# Swapping side chains on a nanobody against a Streptomyces carrier protein

Our target is a carrier domain-containing protein from Streptomyces: MTTLPPPSFEEQVATLLTTRFGIDKSDATPEATFSALELDSLAIVELSLALQEVFGVPVGEDELNAEHTIGDTAGIVAAKLGTSASGAGQEGTAG

Our starting nanobody, numbered sequentially along its chain, is: EVQLVESGGGLVQPGGSLRLSCAASGRTAGIALMAWFRQAPGQEREFVAGIWVLVGTPLYADSVRGRFTNSRDNSKNTLYLQMNSLRAEDTAVYYCAAVRPHYSDNYDSPSVFEYWGQGTLVTVSS

Every structure and binding effect here is a computed prediction, and nothing has been measured.

## L33F

Carrying L33F, the binder is predicted to bind worse than the incumbent, our best design so far, which for now is the starting sequence. The swap trades a CDR1 leucine for a larger aromatic ring. Neither version has a reliable position on the target, so contacts cannot tell us why. We keep Leu33.

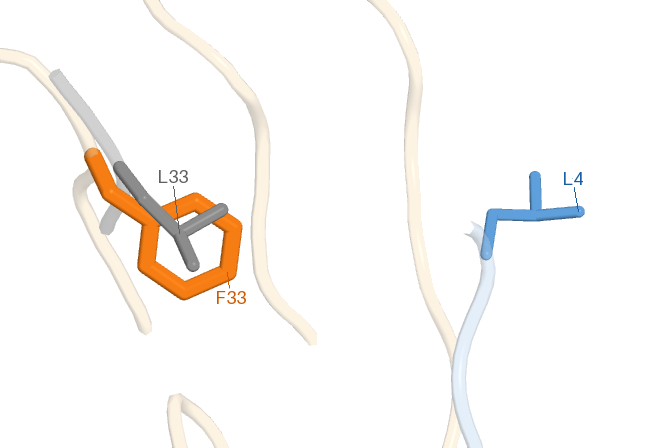
L33F near target Leu4, with the old side chain in gray, the new one in orange and the target in blue. These views use one predicted model apiece and draw its polar contacts as dashes; the text goes by what most predictions agree on, which may be fewer bonds.

## A29G

The predicted affinity conferred by A29G trails that of the incumbent. Glycine removes a methyl group from CDR1 and frees the backbone. A looser loop may cost more to order, but without a settled pose that is only an inference. Ala29 stays.

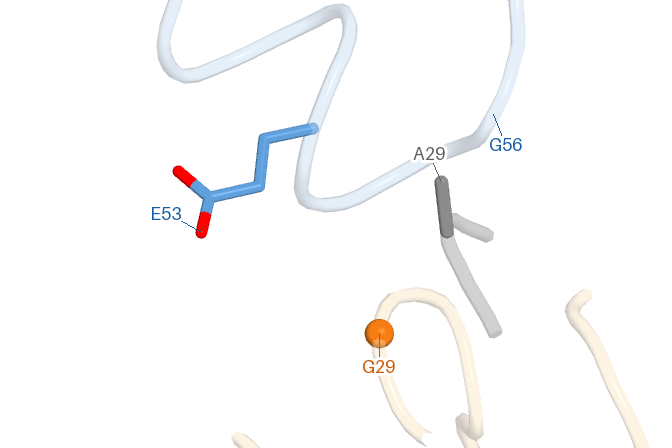
A29G with target Glu53 and Gly56.

## L33N, H102V and D105P

Set L33N, H102V and D105P against the incumbent, and predicted binding is weaker. CDR1 gains a polar amide, while CDR3 trades histidine for valine and an acid for a rigid proline. We have no trustworthy contacts to separate their effects, and all three are dropped.

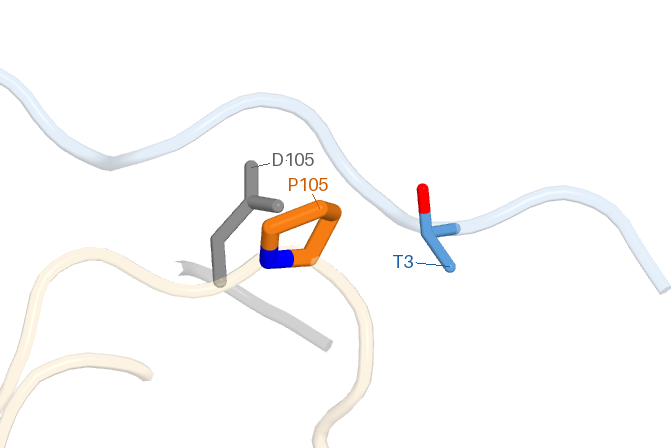
D105P near target Thr3, with the old binder laid onto the new pose.

## Y103W

Modelled binding strength for the Y103W candidate is lower than for the incumbent. This CDR3 position stays aromatic, but it grows and loses its hydroxyl. The placement of both designs is too uncertain to say which change matters. We keep Tyr103.

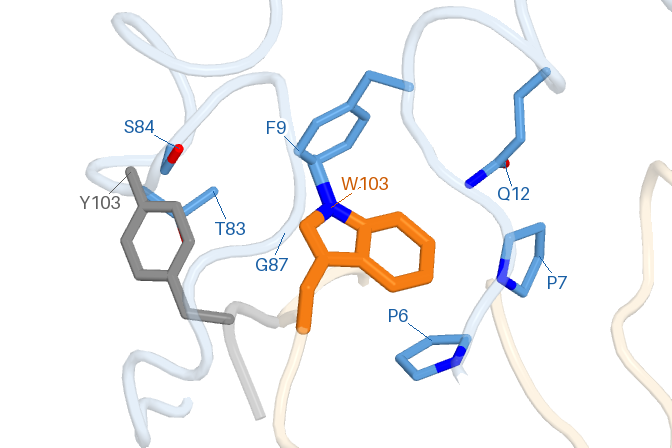
Y103W with target residues including Pro6, Pro7, Phe9 and Gln12.

## W52V

With W52V, the binder's predicted hold on the target loosens. Valine offers far less surface than tryptophan, so CDR2 may be losing a useful packing group, although neither model is firm enough to show it. Trp52 remains.

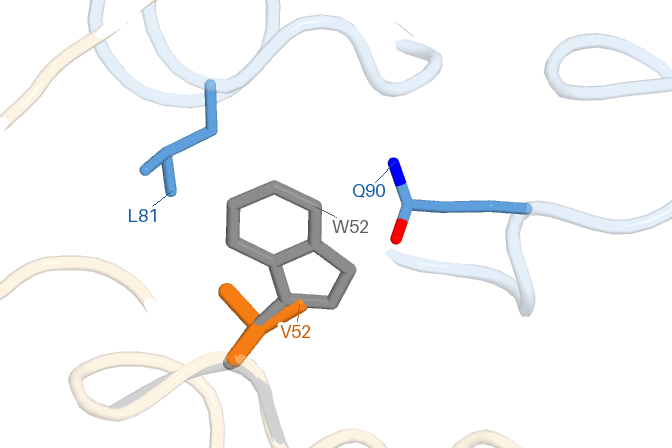
W52V with target Leu81 and Gln90, the old binder laid onto the new pose.

## L59M

Put simply, L59M is expected to make this binder stick less tightly than the incumbent. The CDR2 side chain stays hydrophobic but becomes unbranched and more flexible. No dependable interface explains the loss, and we stay with Leu59.

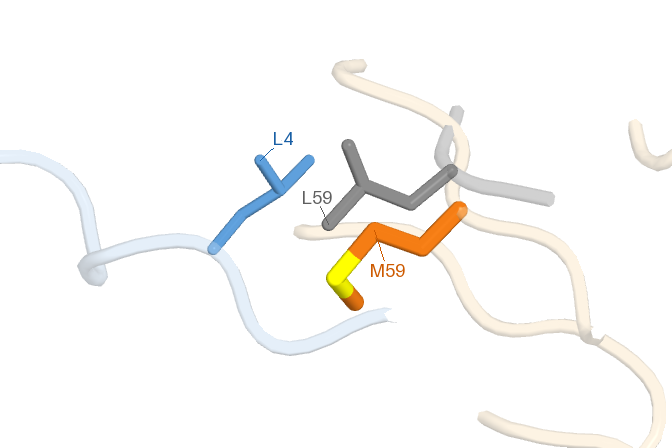
L59M beside target Leu4.

## L54F, R100T and Y107N

Carrying L54F, R100T and Y107N, the binder is impaired in predicted binding relative to the incumbent. CDR2 gains an aromatic ring, while CDR3 loses a positive charge and a ring of its own. The pose is unresolved, so we cannot assign blame. None is kept.

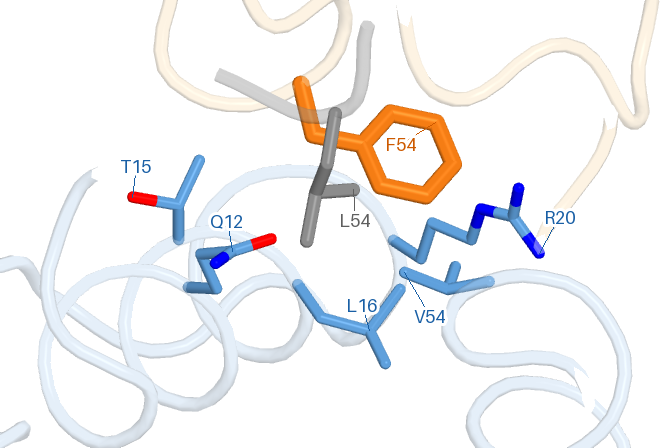
L54F among target Gln12, Thr15, Leu16, Arg20 and Val54.

## L54T

The computed affinity with L54T falls short of the incumbent's. Threonine makes this CDR2 position smaller and more polar. Perhaps hydrophobic surface matters here, but we have no reliable contacts to check that against. The starting design stands.

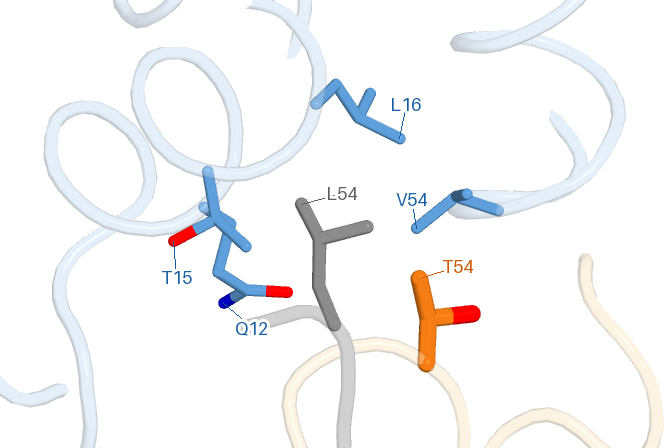
L54T with target Gln12, Thr15, Leu16 and Val54.

## G30N, L54I, H102G and D108Y

G30N, L54I, H102G and D108Y versus the incumbent: stronger, by prediction. Where the starting design has no clear placement, we now get a defined interface.

In CDR2, Ile54 nestles against target Gln12, Thr15, Leu16, Val54 and Phe55, a largely hydrophobic helical patch that should suit a branched hydrocarbon. Asn30 in CDR1 rests on target Val54. In CDR3, Tyr108 lies against target Met1 and Thr3, while Gly102 makes no lasting contact. The swaps arrive together, so none takes the credit alone, and all four go into the new incumbent.

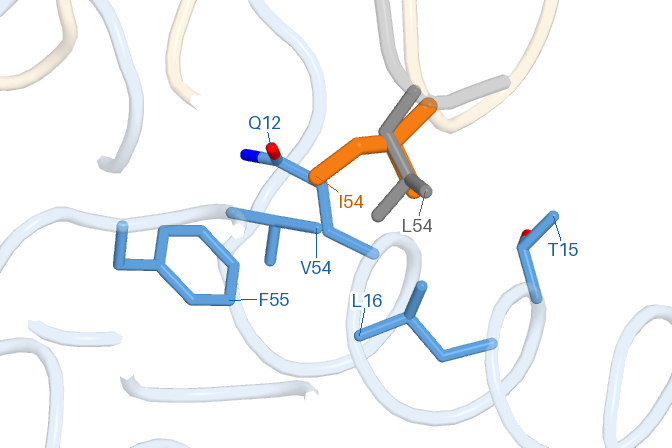
L54I among target Gln12, Thr15, Leu16, Val54 and Phe55.

## P101R, Y103L, N106P and Y108F

Predicted binding strength with P101R, Y103L, N106P and Y108F is far lower than for the incumbent. Before these CDR3 swaps, Pro101 sits on target Phe55 and Leu81, Tyr103 grazes target Gln90, Tyr108 meets target Met1 and Thr3, and Asn106 has no regular partner. Afterwards the pose is uncertain. Arginine may suit that hydrophobic spot poorly, and moving a proline may reshape the loop. We discard the set.

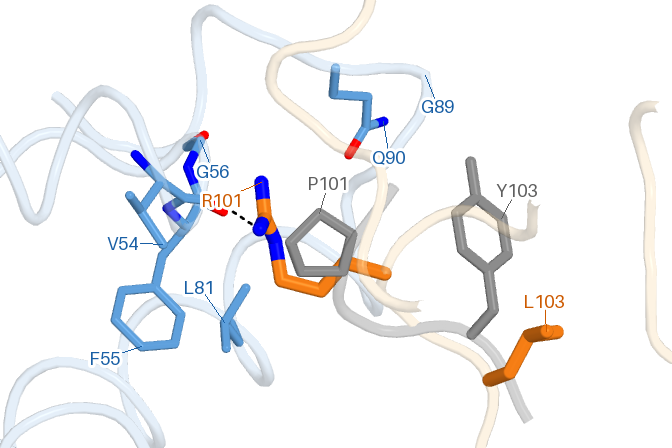
Y103L and P101R with target residues including Phe55, Leu81 and Gln90.

## Y103D, D105T and V112Q

With Y103D, D105T and V112Q, the modelled hold loosens sharply. In the incumbent's CDR3, Tyr103 and Asp105 only brush target Gln90, and Val112 has no consistent contact, yet the candidate loses its defined placement. Such light contacts do not explain so large a loss. The incumbent stays.

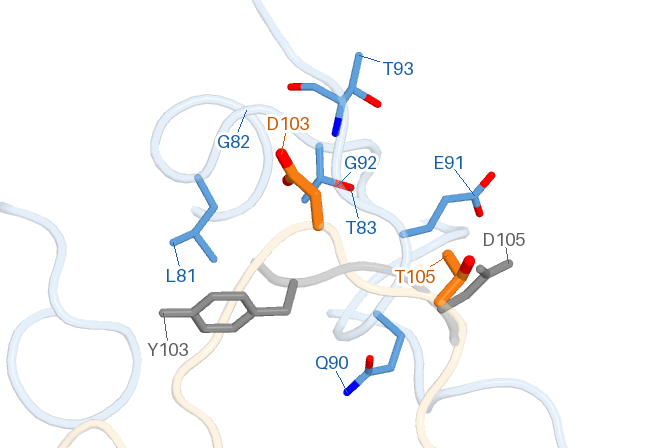
Y103D and D105T laid onto the earlier pose, with target residues including Leu81, Gly82 and Gln90.

## A29S, I54L, G102D and N106D

In plain terms, A29S, I54L, G102D and N106D are predicted to make the binder stick less tightly. In CDR1, Ser29 keeps alanine's contact with target Glu53 and adds a hydrogen bond to it. In CDR2, Leu54 still meets target Gln12, Thr15 and Leu16, but lets go of Val54 and Phe55. The two CDR3 positions have no steady partner before or after.

Isoleucine's branching may fit the patch better, though the added negative charge could also count. We keep none of these.

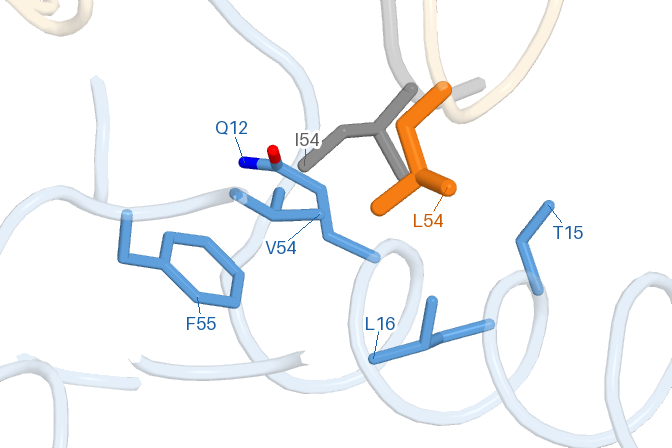
I54L among target Gln12, Thr15, Leu16, Val54 and Phe55.

## F113M

Carrying F113M, the binder improves on the incumbent in predicted binding. Notice that neither phenylalanine nor methionine at this CDR3 position touches the target consistently. The gain appears elsewhere, as binder Tyr103 comes to rest on target Pro6. We can infer an indirect effect, with the flexible methionine perhaps letting the loop settle differently. Met113 joins the incumbent.

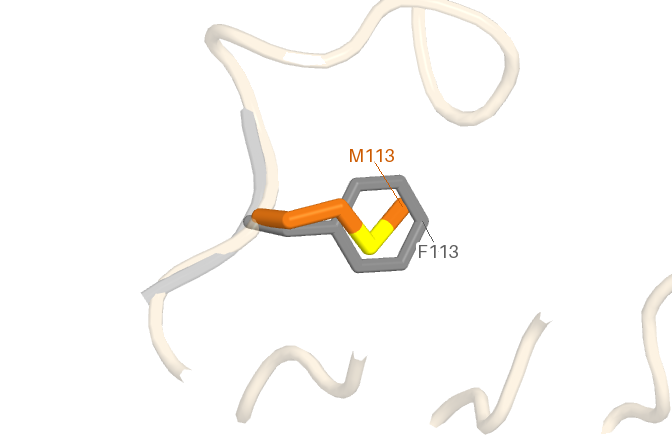
F113M, with no target residue close enough to be drawn.

## P101A

The predicted affinity conferred by P101A about equals the incumbent's. In CDR3, Pro101 contacts target Phe55 and Leu81, whereas the smaller alanine reaches only Phe55. Apparently proline's ring is dispensable when a small nonpolar group remains. With no clear gain, we keep Pro101.

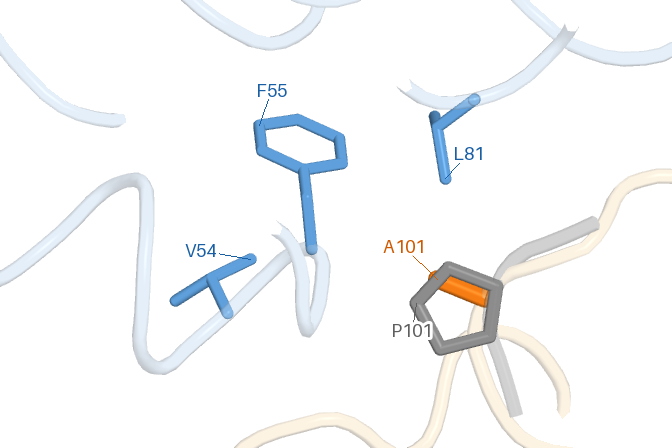
P101A beside target Val54, Phe55 and Leu81.

## A29I, D105T, Y107G and Y108R

Compare A29I, D105T, Y107G and Y108R with the incumbent, and computed binding is far weaker. Beforehand, Ala29 in CDR1 touches target Glu53. In CDR3, Asp105 skims target Pro6, Tyr108 rests on target Thr3, and Tyr107 lies against target Leu4 and Pro6 while hydrogen-bonding to the Leu4 backbone.

The candidate cannot be placed reliably. Removing both rings plausibly releases the target's N-terminal stretch, though the other swaps may contribute. All four are dropped.

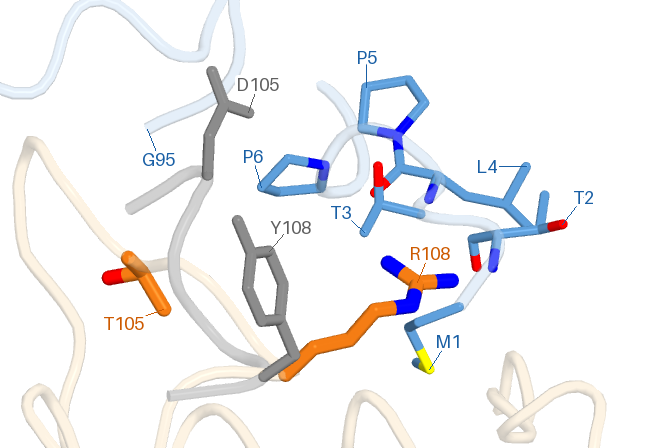
Y108R and D105T laid onto the earlier pose, with target Met1 through Pro6 and Gly95.

## G56E, S104I and E114Q

Predicted binding strength with G56E, S104I and E114Q is far higher than for the incumbent. Yet binder position 56, in CDR2, has no stable contact either way. In CDR3, Ile104 grazes target Pro6 just as serine does, and Gln114 picks up only a faint touch on target Gln90.

The larger change is at binder Tyr103, which leaves target Pro6, meets target Gly82 and hydrogen-bonds to the backbone of target Ala78. Binder Tyr107 meanwhile loses its packing against target Leu4. The swaps may help by reseating CDR3, but we cannot say which is responsible. All three are carried forward.

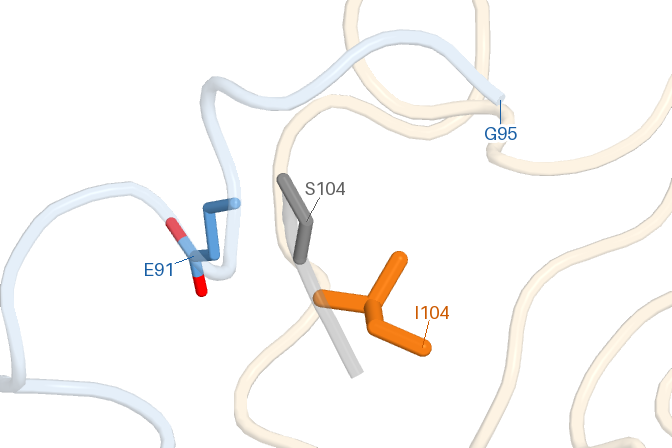
S104I with target Glu91 and Gly95.

## W52F, I54L and Y103V

With W52F, I54L and Y103V, the predicted hold becomes much looser, and no clear pose remains. In the incumbent's CDR2, Trp52 lies on target Pro6 and Pro7, and Ile54 covers its helical patch. In CDR3, Tyr103 engages target Phe9, Ala78, Leu81 and Gly82.

Valine has neither tyrosine's reach nor its hydroxyl, and phenylalanine offers the prolines a smaller face. Several anchors probably suffer at once, and the incumbent stands.

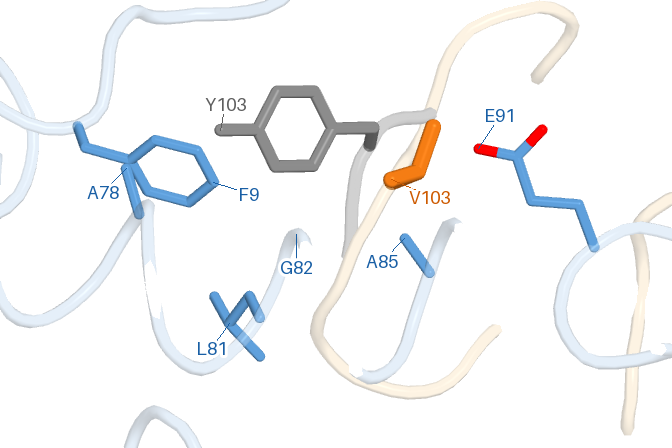
Y103V laid onto the earlier pose, with target residues including Phe9, Ala78, Leu81 and Gly82.

## N30G, Y108D and Q114E

Put simply, N30G, Y108D and Q114E are expected to make the binder stick far less tightly. Each restores a starting residue. In CDR1, Gly30 trades asparagine's packing on target Val54 and Gly56 for a backbone-to-backbone hydrogen bond with target Glu53. In CDR3, Asp108 keeps target Met1 but loses Thr3, and Glu114 no longer brushes target Gln90.

The pose also shifts. Binder Asp62 loses its hydrogen bond to target Thr2, and binder Tyr103 loses its bond to target Ala78 and its contact with Gly82. These wider losses likely outweigh the new bond, and we keep the incumbent.

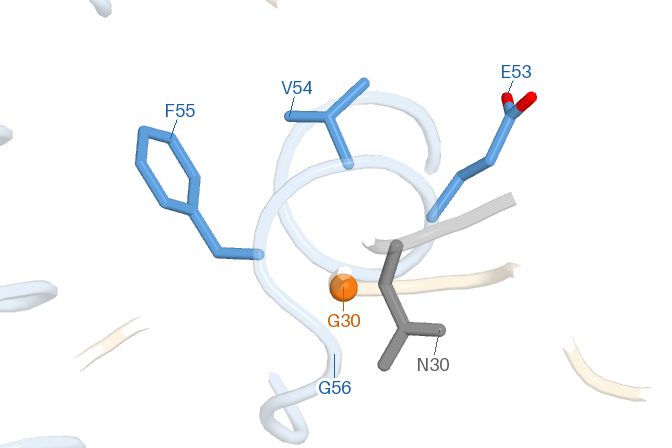
N30G beside target Glu53, Val54, Phe55 and Gly56.

## P101L, G102R, I104L and Y108A

Carrying P101L, G102R, I104L and Y108A, the binder falls far behind the incumbent in predicted binding. Before these CDR3 swaps, Pro101 meets target Phe55 and Leu81, Gly102 skims target Phe9 and Leu81, Ile104 grazes target Pro6, and Tyr108 covers target Met1 and Thr3. Afterwards there is no dependable pose. Bulk at 101 and 102 may crowd the interface while alanine removes packing at 108, but no cause is isolated. We drop the set.

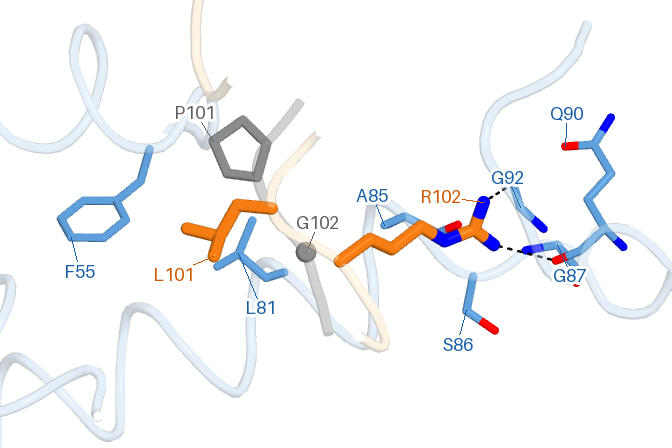
P101L and G102R with target residues including Phe55, Leu81, Ala85 and Gln90.

## G30N, L54I, G56E, H102G, S104I, D108Y, F113M and E114Q together

The best design overall carries these eight swaps. It has a confidently modelled interface and is predicted to bind far better than the start.

Its sequence is: EVQLVESGGGLVQPGGSLRLSCAASGRTANIALMAWFRQAPGQEREFVAGIWVIVETPLYADSVRGRFTNSRDNSKNTLYLQMNSLRAEDTAVYYCAAVRPGYIDNYYSPSVMQYWGQGTLVTVSS

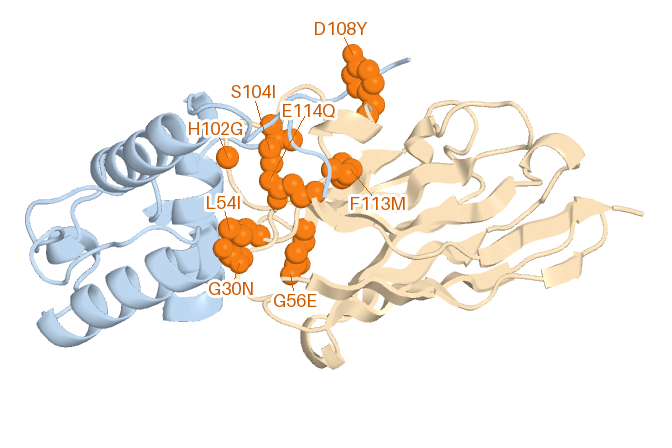
The whole final complex, with the target pale blue, the binder pale orange and the side chains that differ from the start as orange spheres.

## What this target wants from a binder

The predictions favor hydrophobic and aromatic packing across three regions. For the helical patch around target Leu16, Val54 and Phe55, they favor isoleucine at binder position 54, although that swap is never tested alone. Binder Asn30 and Val55 flank it, and binder position 101 does well with a small nonpolar residue, proline or alanine.

Near target Phe9, Ala78, Leu81 and Gly82, they favor tyrosine at binder position 103, which combines packing with a hydrogen bond to the target backbone. Every candidate that replaces it fares worse.

Along the target's N-terminal stretch, they favor aromatics. Binder Trp52 covers target Pro6 and Pro7, binder Tyr107 bonds to the backbone of target Leu4, and binder Tyr108 rests on target Met1 and Thr3. The binder's Leu59 adds packing, and its framework Asp62 adds a hydrogen bond. Residues with little direct contact matter too, as we see with Met113 and with Glu56, Ile104 and Gln114 as a group.

The predictions argue against shrinking those aromatics, putting leucine or threonine at binder position 54, or loading 101 and 102 with bulk or charge, though much of that evidence comes from combined swaps. They favor preserving the packing across all three regions over gaining a hydrogen bond at its expense.